# Side-chain substitutions in a minibinder against a GNAT acetyltransferase

The starting design was a 67-residue minibinder modelled against a GNAT family acetyltransferase from Alphaproteobacteria.

Target sequence: MKIEQIANLTDHLPAFVDMLVRTVANGASIGFHAPLDEAEAEAYWHDVNAALKTGQLWMLVALAGNKVIGAVQLEPCMKANGLHRAEVQKLMVHPDARGIGVGRNLMIALEALALEKGRTLLMLDTATGDIAEGLYARMGYSRVGTVPHYTVEADGTFGDTTIFYKHLDPEDG

Starting binder sequence: SRVIRQGDALIARLEELRAEGEMSQEDLERFQNHFRELKAKGDPEFLELFVEMTAQRIANGDFNDEY

The two are predicted to dock like this:
Amino acid sequence: MKIEQIANLTDHLPAFVDMLVRTVANGASIGFHAPLDEAEAEAYWHDVNAALKTGQLWMLVALAGNKVIGAVQLEPCMKANGLHRAEVQKLMVHPDARGIGVGRNLMIALEALALEKGRTLLMLDTATGDIAEGLYARMGYSRVGTVPHYTVEADGTFGDTTIFYKHLDPEDG
Amino acid sequence: SRVIRQGDALIARLEELRAEGEMSQEDLERFQNHFRELKAKGDPEFLELFVEMTAQRIANGDFNDEY
């Protein structure tokens, strides 16, 4: 497995579309309703690609040979008093690669990228009770709290989110 | 195939660790079920990934259900 920063998705676009559609179909709470069609997924990745080109977003990809098996995004804060922080977004792992530590390795690499970019405060939220909540706690993220009714599902059911943060130590990186 | 033999050896090692009390039965079953599913699909890249990541987790002694 190889994890690397990616700045242009064009050459891998079908793989990213497939991963997003399958991840949403398996019930991931990453801002989409299931089912997500391929046209919607493609439009999303075009928007991400535009943000990567302008430096509004950084992204890591996990590769197994030629396969895209995971990804995570880091959105830097562009406010003058927030240039030290960034938000972790859209951590996803291909369904056939889940449960074996790909997500943890993506987050380790993302923390290293954040330090390289001068970002020492990471913020994120994840669905309350999701398996990623345990991952962040074990990686030393501090739990801020839960926001009730943060999401609404297609059937009208509300979901909560849990907010985390971590201060990164440049000497540990 | 080589990757399947490597996976079988890693599963056998996990079974030993479970018997020694170093991992839960629930964790062992997750690895066993994942490997069985990957063997049925027959994709060599996912099988190689499973072997690499499982060996790494054995070396670290960390079997938590992770993303």

The binder's third helix laid F46, L49, F50 and M53 across a largely nonpolar target patch that included M1, I69, A97 and I100. At its edge, binder K41 paired with target D96, and binder D43 and E45 with target K67. The binder's tail reached farther, placing Y67 against target L91, M92 and I131.

All structures and binding outcomes here were predicted by computer, not measured. Each mutant was compared with the reference, the best design up to that point, and substitution positions always refer to the binder.

## F to V at position 50

Changing F to V at position 50 was predicted to be harmful. Valine still touched target I100, as phenylalanine had, but binder H34 lost its contact with that residue, and binder L49 drew away from target M1 and A97. The large ring may have supported the packing of its neighbors.

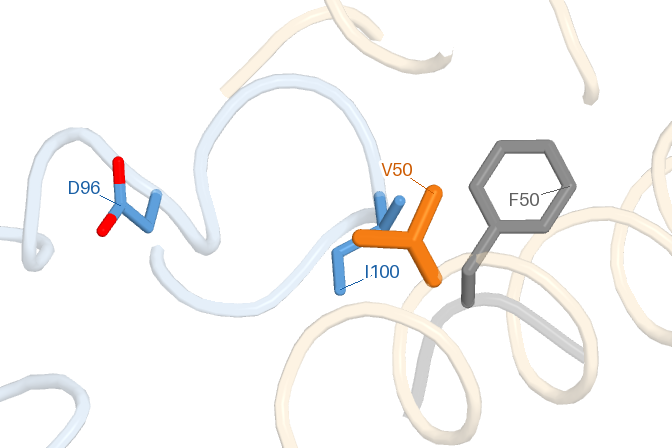
F to V at position 50, with the old side chain in gray, the new one in orange, and target D96 and I100 in blue. Throughout, dashed lines are the polar contacts of just the one model drawn; only those that persist from model to model count as bonds in the text.

## F to L at position 46 and E to Y at position 66

Combining F to L at position 46 with E to Y at position 66 was expected to leave affinity about the same, and neither was kept. Leucine retained contact with target K67 and D96 but lost I69, H94 and A97. Tyrosine gave up glutamate's backbone hydrogen bond to target G99, stayed against R104, and added L135 and R138. Each substitution may have been harmless, or one may have offset the other.

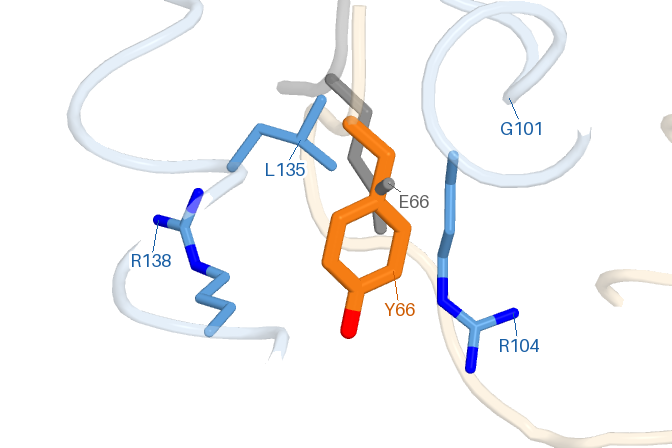
E to Y at position 66, with target G101, R104, L135 and R138.

## M to W at position 53 and Y to V at position 67

The mutant with M to W at position 53 and Y to V at position 67 was expected to have reduced affinity. Tryptophan gained a hydrogen bond to the backbone of target G99 but lost methionine's contacts with M1 and G101. Valine remained near target I131, yet lost tyrosine's packing against L91 and M92 and its hydrogen bonds to the L91 and G103 backbones. Either substitution could have been responsible.

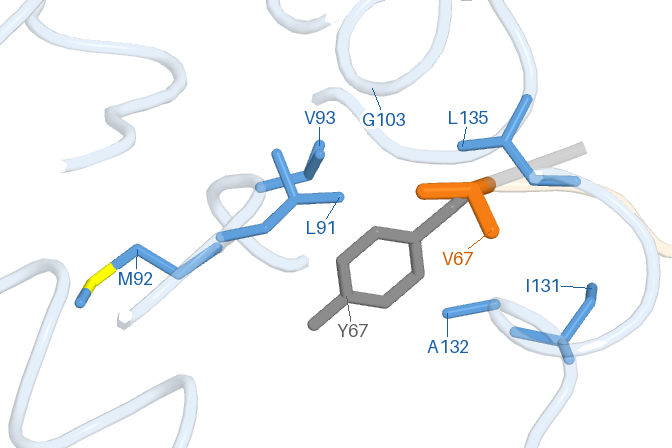
Y to V at position 67, with target residues including L91, M92, G103 and I131.

## R to N at position 57

The substitution of R to N at position 57 was expected to enhance affinity, and this mutant became the reference. Arginine had rested on target I100 and hydrogen-bonded to the G99 backbone, whereas asparagine bonded to the I100 backbone. A short amide may fit this target loop more comfortably. The tail also rearranged: binder Y67 gained target V93 and L135, while binder D65 and E66 lost backbone hydrogen bonds.

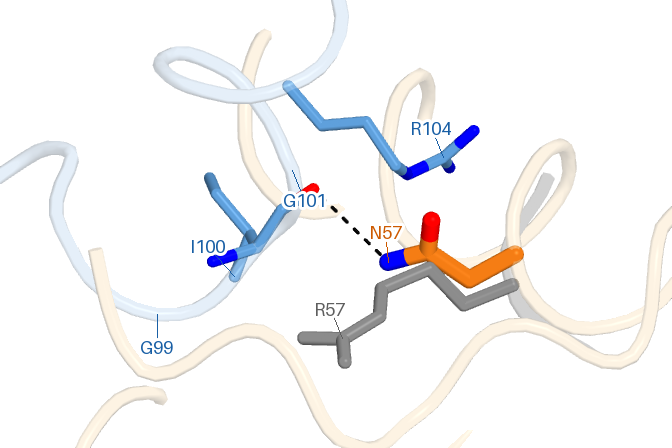
R to N at position 57, beside target G99, I100, G101 and R104.

## D to I at position 62

Changing D to I at position 62 was predicted to be helpful and was carried forward. Aspartate's salt bridge with target R104 gave way to packing against the same residue, and binder R30 gained packing against target G99. Arginine offers a hydrocarbon stem as well as a charge, and covering part of it may have been worth more than an ion pair competing with water.

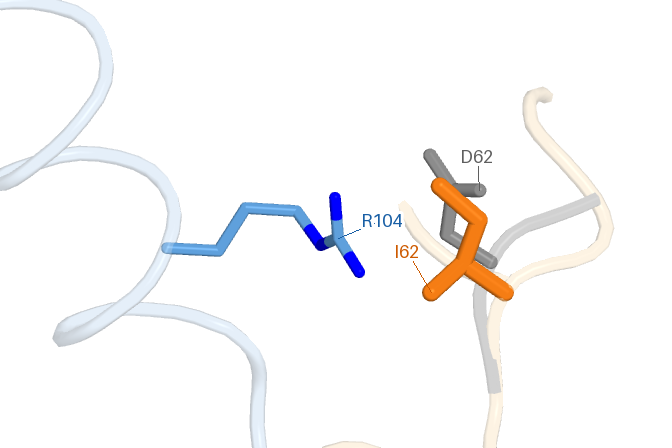
D to I at position 62, next to target R104.

## D to I at position 43 and E to R at position 45

Together, D to I at position 43 and E to R at position 45 were expected to hurt. Both salt bridges to target K67 disappeared. Isoleucine only grazed that lysine, while arginine lay against target A64, G65 and K67. Removing both acids and putting a positive charge beside a lysine probably made this edge less complementary, though the individual effects were not separated.

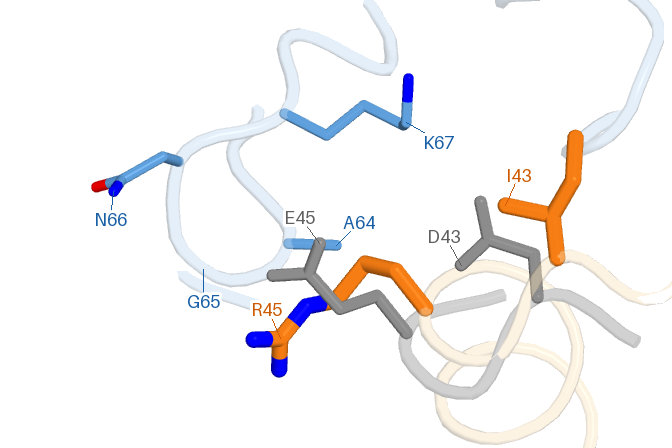
D to I at position 43 and E to R at position 45, with target A64, G65, N66 and K67.

## M to Y at position 53

A large reduction in affinity was expected from M to Y at position 53. Tyrosine kept contact with target M1 and I100 and even hydrogen-bonded to the M1 backbone, but it lost G101. Binder R30 and F31 also lost their hold on target G99 and I100, respectively. A rigid ring may have been unable to settle where flexible methionine did.

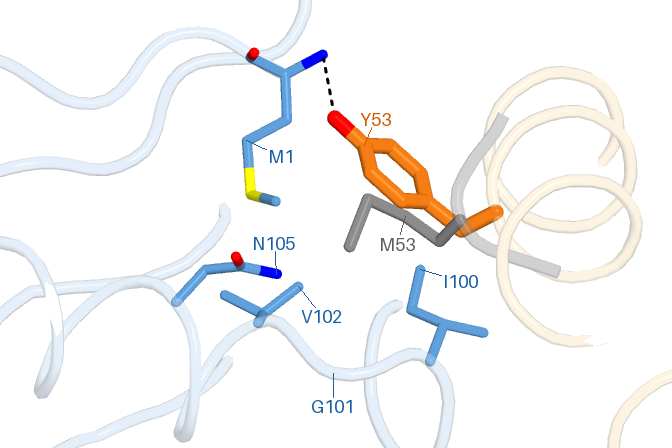
M to Y at position 53, among target M1, I100, G101, V102 and N105.

## F to D at position 46

The substitution of F to D at position 46 was predicted to be very harmful. Phenylalanine had spanned target K67, I69, H94, D96 and A97, and aspartate offered only a salt bridge to K67. That was probably poor compensation for losing nonpolar cover and bringing a negative charge near target D96.

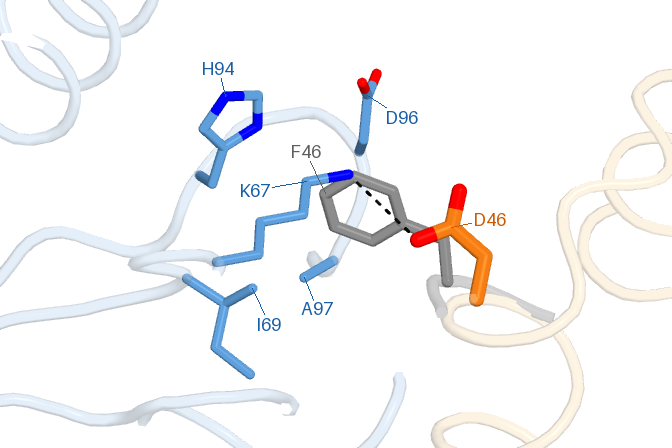
F to D at position 46, with target K67, I69, H94, D96 and A97.

## D to E at position 43

Changing D to E at position 43 was predicted to be harmless but no improvement, so the reference stood. The longer acid lost the salt bridge to target K67 and approached the like-charged target D96. Binder E45 lost its own bridge as well, which suggested that these ion pairs contributed little.

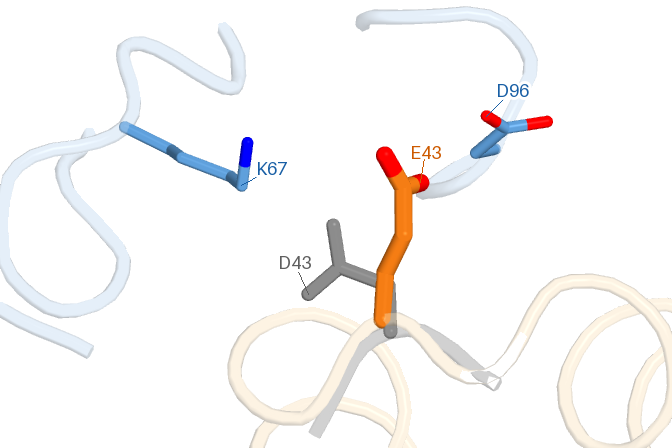
D to E at position 43, near target K67 and D96.

## E to D at position 45 and N to G at position 64

Little change in affinity was expected from E to D at position 45 with N to G at position 64, and the pair was not retained. Aspartate preserved the salt bridge to target K67 but not the hydrogen bond to the N66 backbone. Glycine scarcely reached target R138, where asparagine had made both packing and a backbone hydrogen bond. These contacts appeared dispensable.

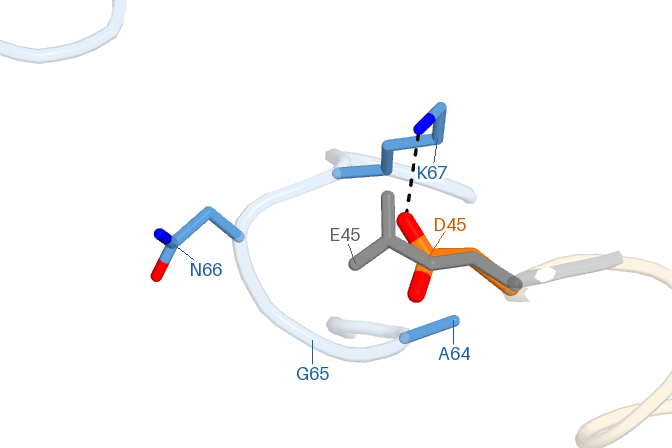
E to D at position 45, alongside target A64, G65, N66 and K67.

## R to Q at position 30

The substitution of R to Q at position 30 was expected to hurt badly. Arginine had lain against target G99 and hydrogen-bonded to its backbone, while glutamine found no lasting contact. Binder I62 and D65 also lost their interactions with target R104. Arginine's reach may have secured the target loop in a way that helped position the binder's tail.

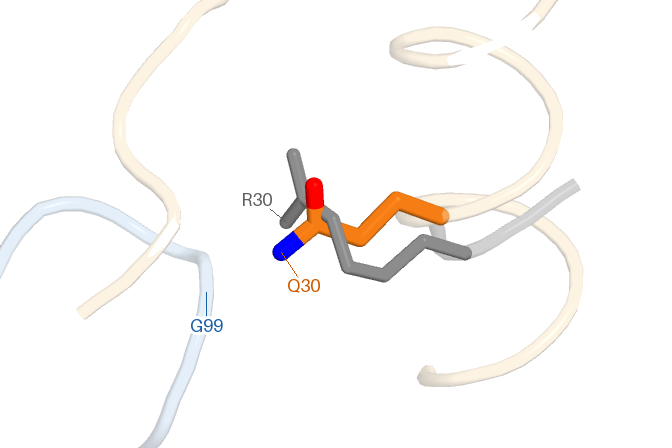
R to Q at position 30, with target G99.

## Y to A at position 67

Changing Y to A at position 67 was expected to reduce affinity. Tyrosine had nestled among target L91, M92, V93, I131, A132 and L135, with a hydrogen bond to the L91 backbone. Alanine made only glancing contacts. This hydrophobic pocket seemed to suit a large ring with a polar tip.

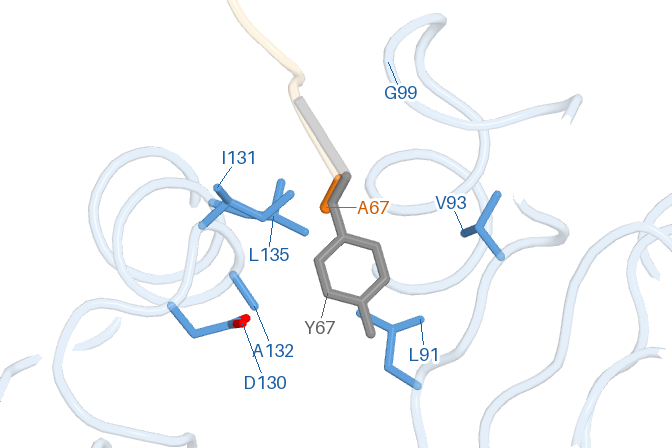
Y to A at position 67, with target residues including L91, V93, I131 and L135.

## F to V at position 50, with N57 and I62 present

In this background, F to V at position 50 was predicted to be strongly harmful. Valine again preserved contact with target I100, but binder F31 lost it, and binder R30 let go of target G99. In both backgrounds the losses appeared at other residues, consistent with phenylalanine bracing the surrounding interface.

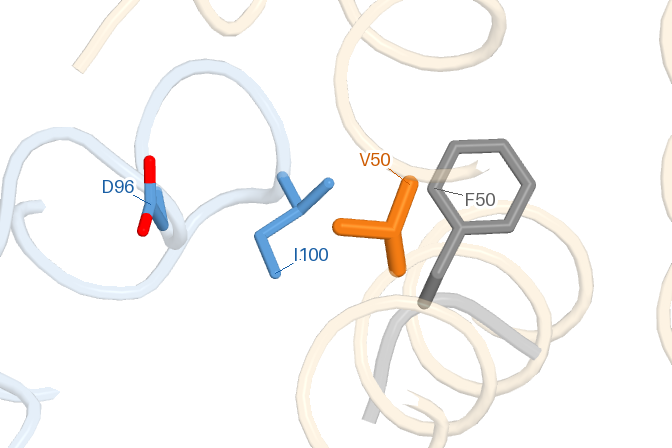
F to V at position 50, near target D96 and I100.

## F to Y at position 31

The substitution of F to Y at position 31 was expected to help, and it joined the reference. Both rings rested against target I100, and the added hydroxyl made no hydrogen bond to the target. Binder R30 lost its packing against target G99. These contacts did not explain the gain.

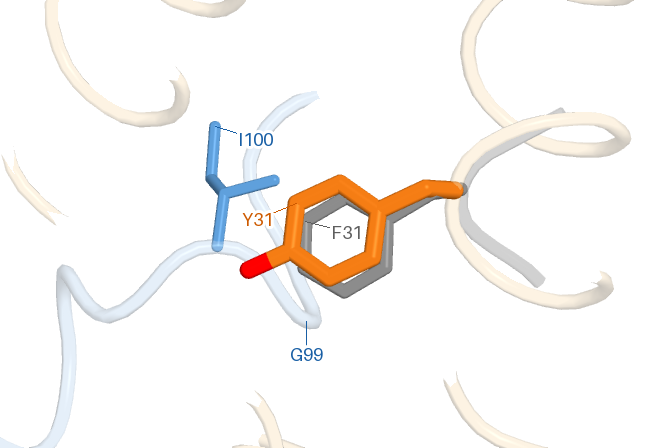
F to Y at position 31, beside target G99 and I100.

## F to Q at position 46

Changing F to Q at position 46 was expected to reduce affinity sharply. Glutamine touched and hydrogen-bonded to target D96 but gave up the ring's contacts with K67, I69, H94 and A97. Binder E45 and L49 lost contacts too. Since aspartate had also fared badly, while leucine was tolerated in a double mutant, nonpolar character seemed to matter here.

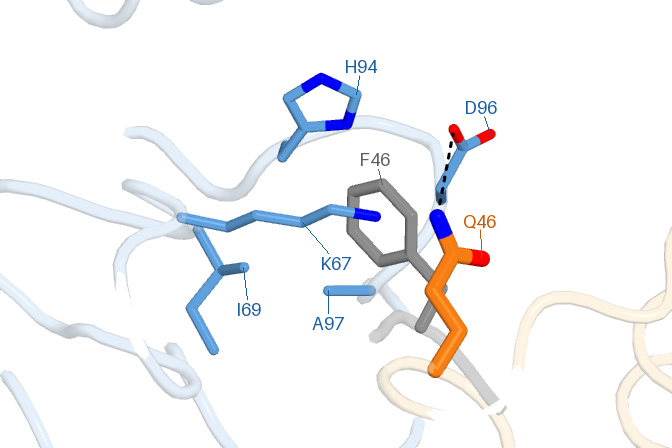
F to Q at position 46, among target K67, I69, H94, D96 and A97.

## D to P at position 65 and Y to R at position 67

Pairing D to P at position 65 with Y to R at position 67 was predicted to be harmful. Proline touched target I100 and G101 but could not replace aspartate's salt bridge to R104. Arginine kept target I131 and made a backbone hydrogen bond to R138, leaving behind L91, M92, V93 and R98. A charge probably suited tyrosine's pocket poorly, although proline may have shared the cost.

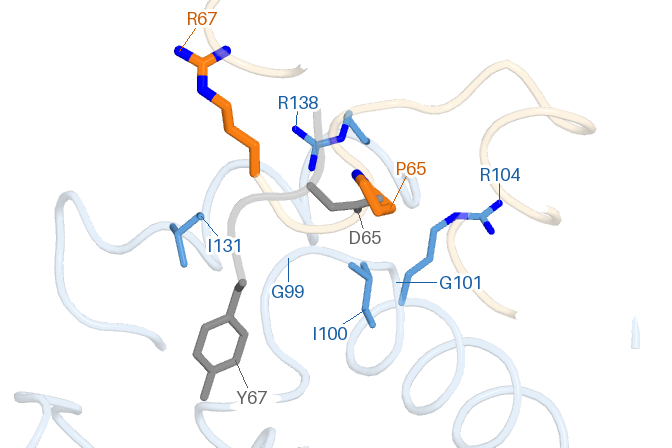
D to P at position 65 and Y to R at position 67, with the old binder overlaid on the new pose near target G101, R104, I131 and R138.

## N to I at position 57

The substitution of N to I at position 57 was expected to hurt. In the reference, asparagine hydrogen-bonded to target R104 and to the I100 backbone, whereas isoleucine merely leaned on I100. Because the two side chains are similar in size, the result pointed to the amide's hydrogen bonds as the useful feature.

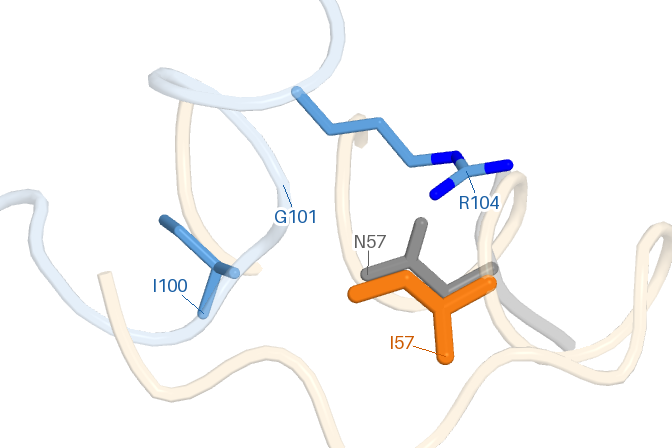
N to I at position 57, with target I100, G101 and R104.

## L to M at position 38 and L to A at position 49

The combination of L to M at position 38 and L to A at position 49 was predicted to be roughly neutral and was not adopted. Methionine made fuller contact with target D96. Alanine lost target M1 and A97 and only brushed A64, I69 and I100. New packing by binder M38, E45 and M53 may have compensated, or L49 may have mattered less than its broad contacts implied.

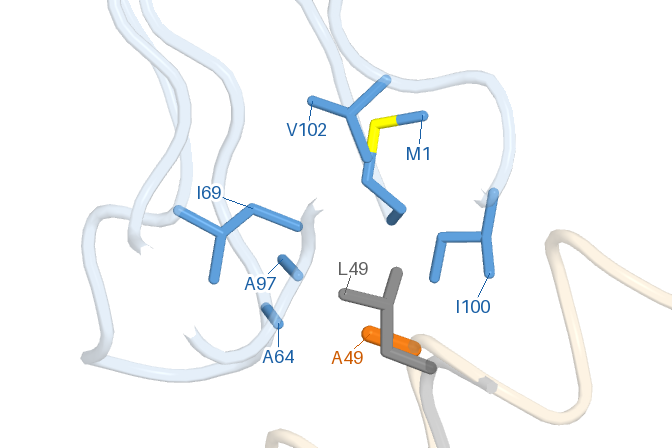
L to A at position 49, with target M1, A64, I69, A97, I100 and V102.

## E to A at position 45 and N to L at position 60

Together, E to A at position 45 and N to L at position 60 were expected to enhance affinity, and both were kept. Alanine still touched target K67, without the salt bridge or the hydrogen bond to the N66 backbone. Leucine grazed target R104, where asparagine had made no stable target contact, and binder D65 gained target G99. The contacts offered no clear explanation, and neither substitution could be credited alone.

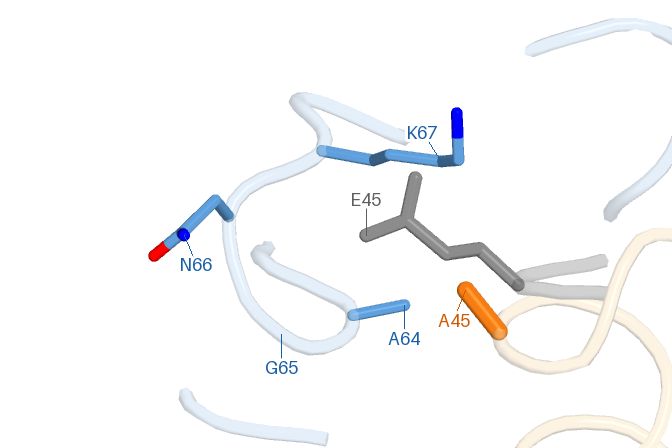
E to A at position 45, beside target A64, G65, N66 and K67.

## The resulting design and what the target favored

The best design combined F to Y at position 31, E to A at position 45, R to N at position 57, N to L at position 60 and D to I at position 62. It was predicted to bind far better than the starting design, and its interface was modelled with confidence.

Final binder sequence: SRVIRQGDALIARLEELRAEGEMSQEDLERYQNHFRELKAKGDPAFLELFVEMTAQNIALGIFNDEY

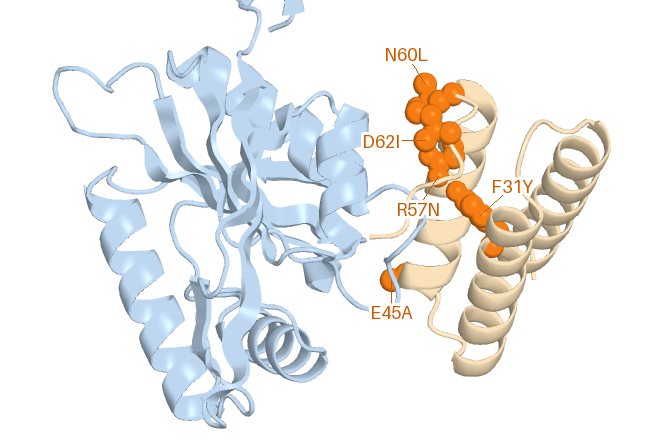
The final complex, with the target in pale blue, the binder in pale orange and the side chains that differ from the start as orange spheres.

The predictions favored a nonpolar face against the target surface around I69, A97 and I100. On the binder, this meant a hydrophobic residue at position 46, phenylalanine at 50, flexible methionine at 53 and tyrosine at 31. They also favored polar side chains that reached the backbone of target G99 and I100, namely a long arginine at binder position 30 and a short asparagine at 57. In the tail, they preferred isoleucine at 62 against target R104, and tyrosine at 67 in the pocket between target L91 and I131.

The largest predicted penalties came from polar residues at position 46, valine at 50, tyrosine at 53 and glutamine at 30. Isoleucine at 57 and every mutant lacking tyrosine at 67 were also disfavored. Salt bridges to target K67 appeared negotiable, although replacing both nearby acids while adding a positive charge was expected to hurt. At positions 46 and 53, the predictions favored keeping the nonpolar fit over gaining a new hydrogen bond or ion pair.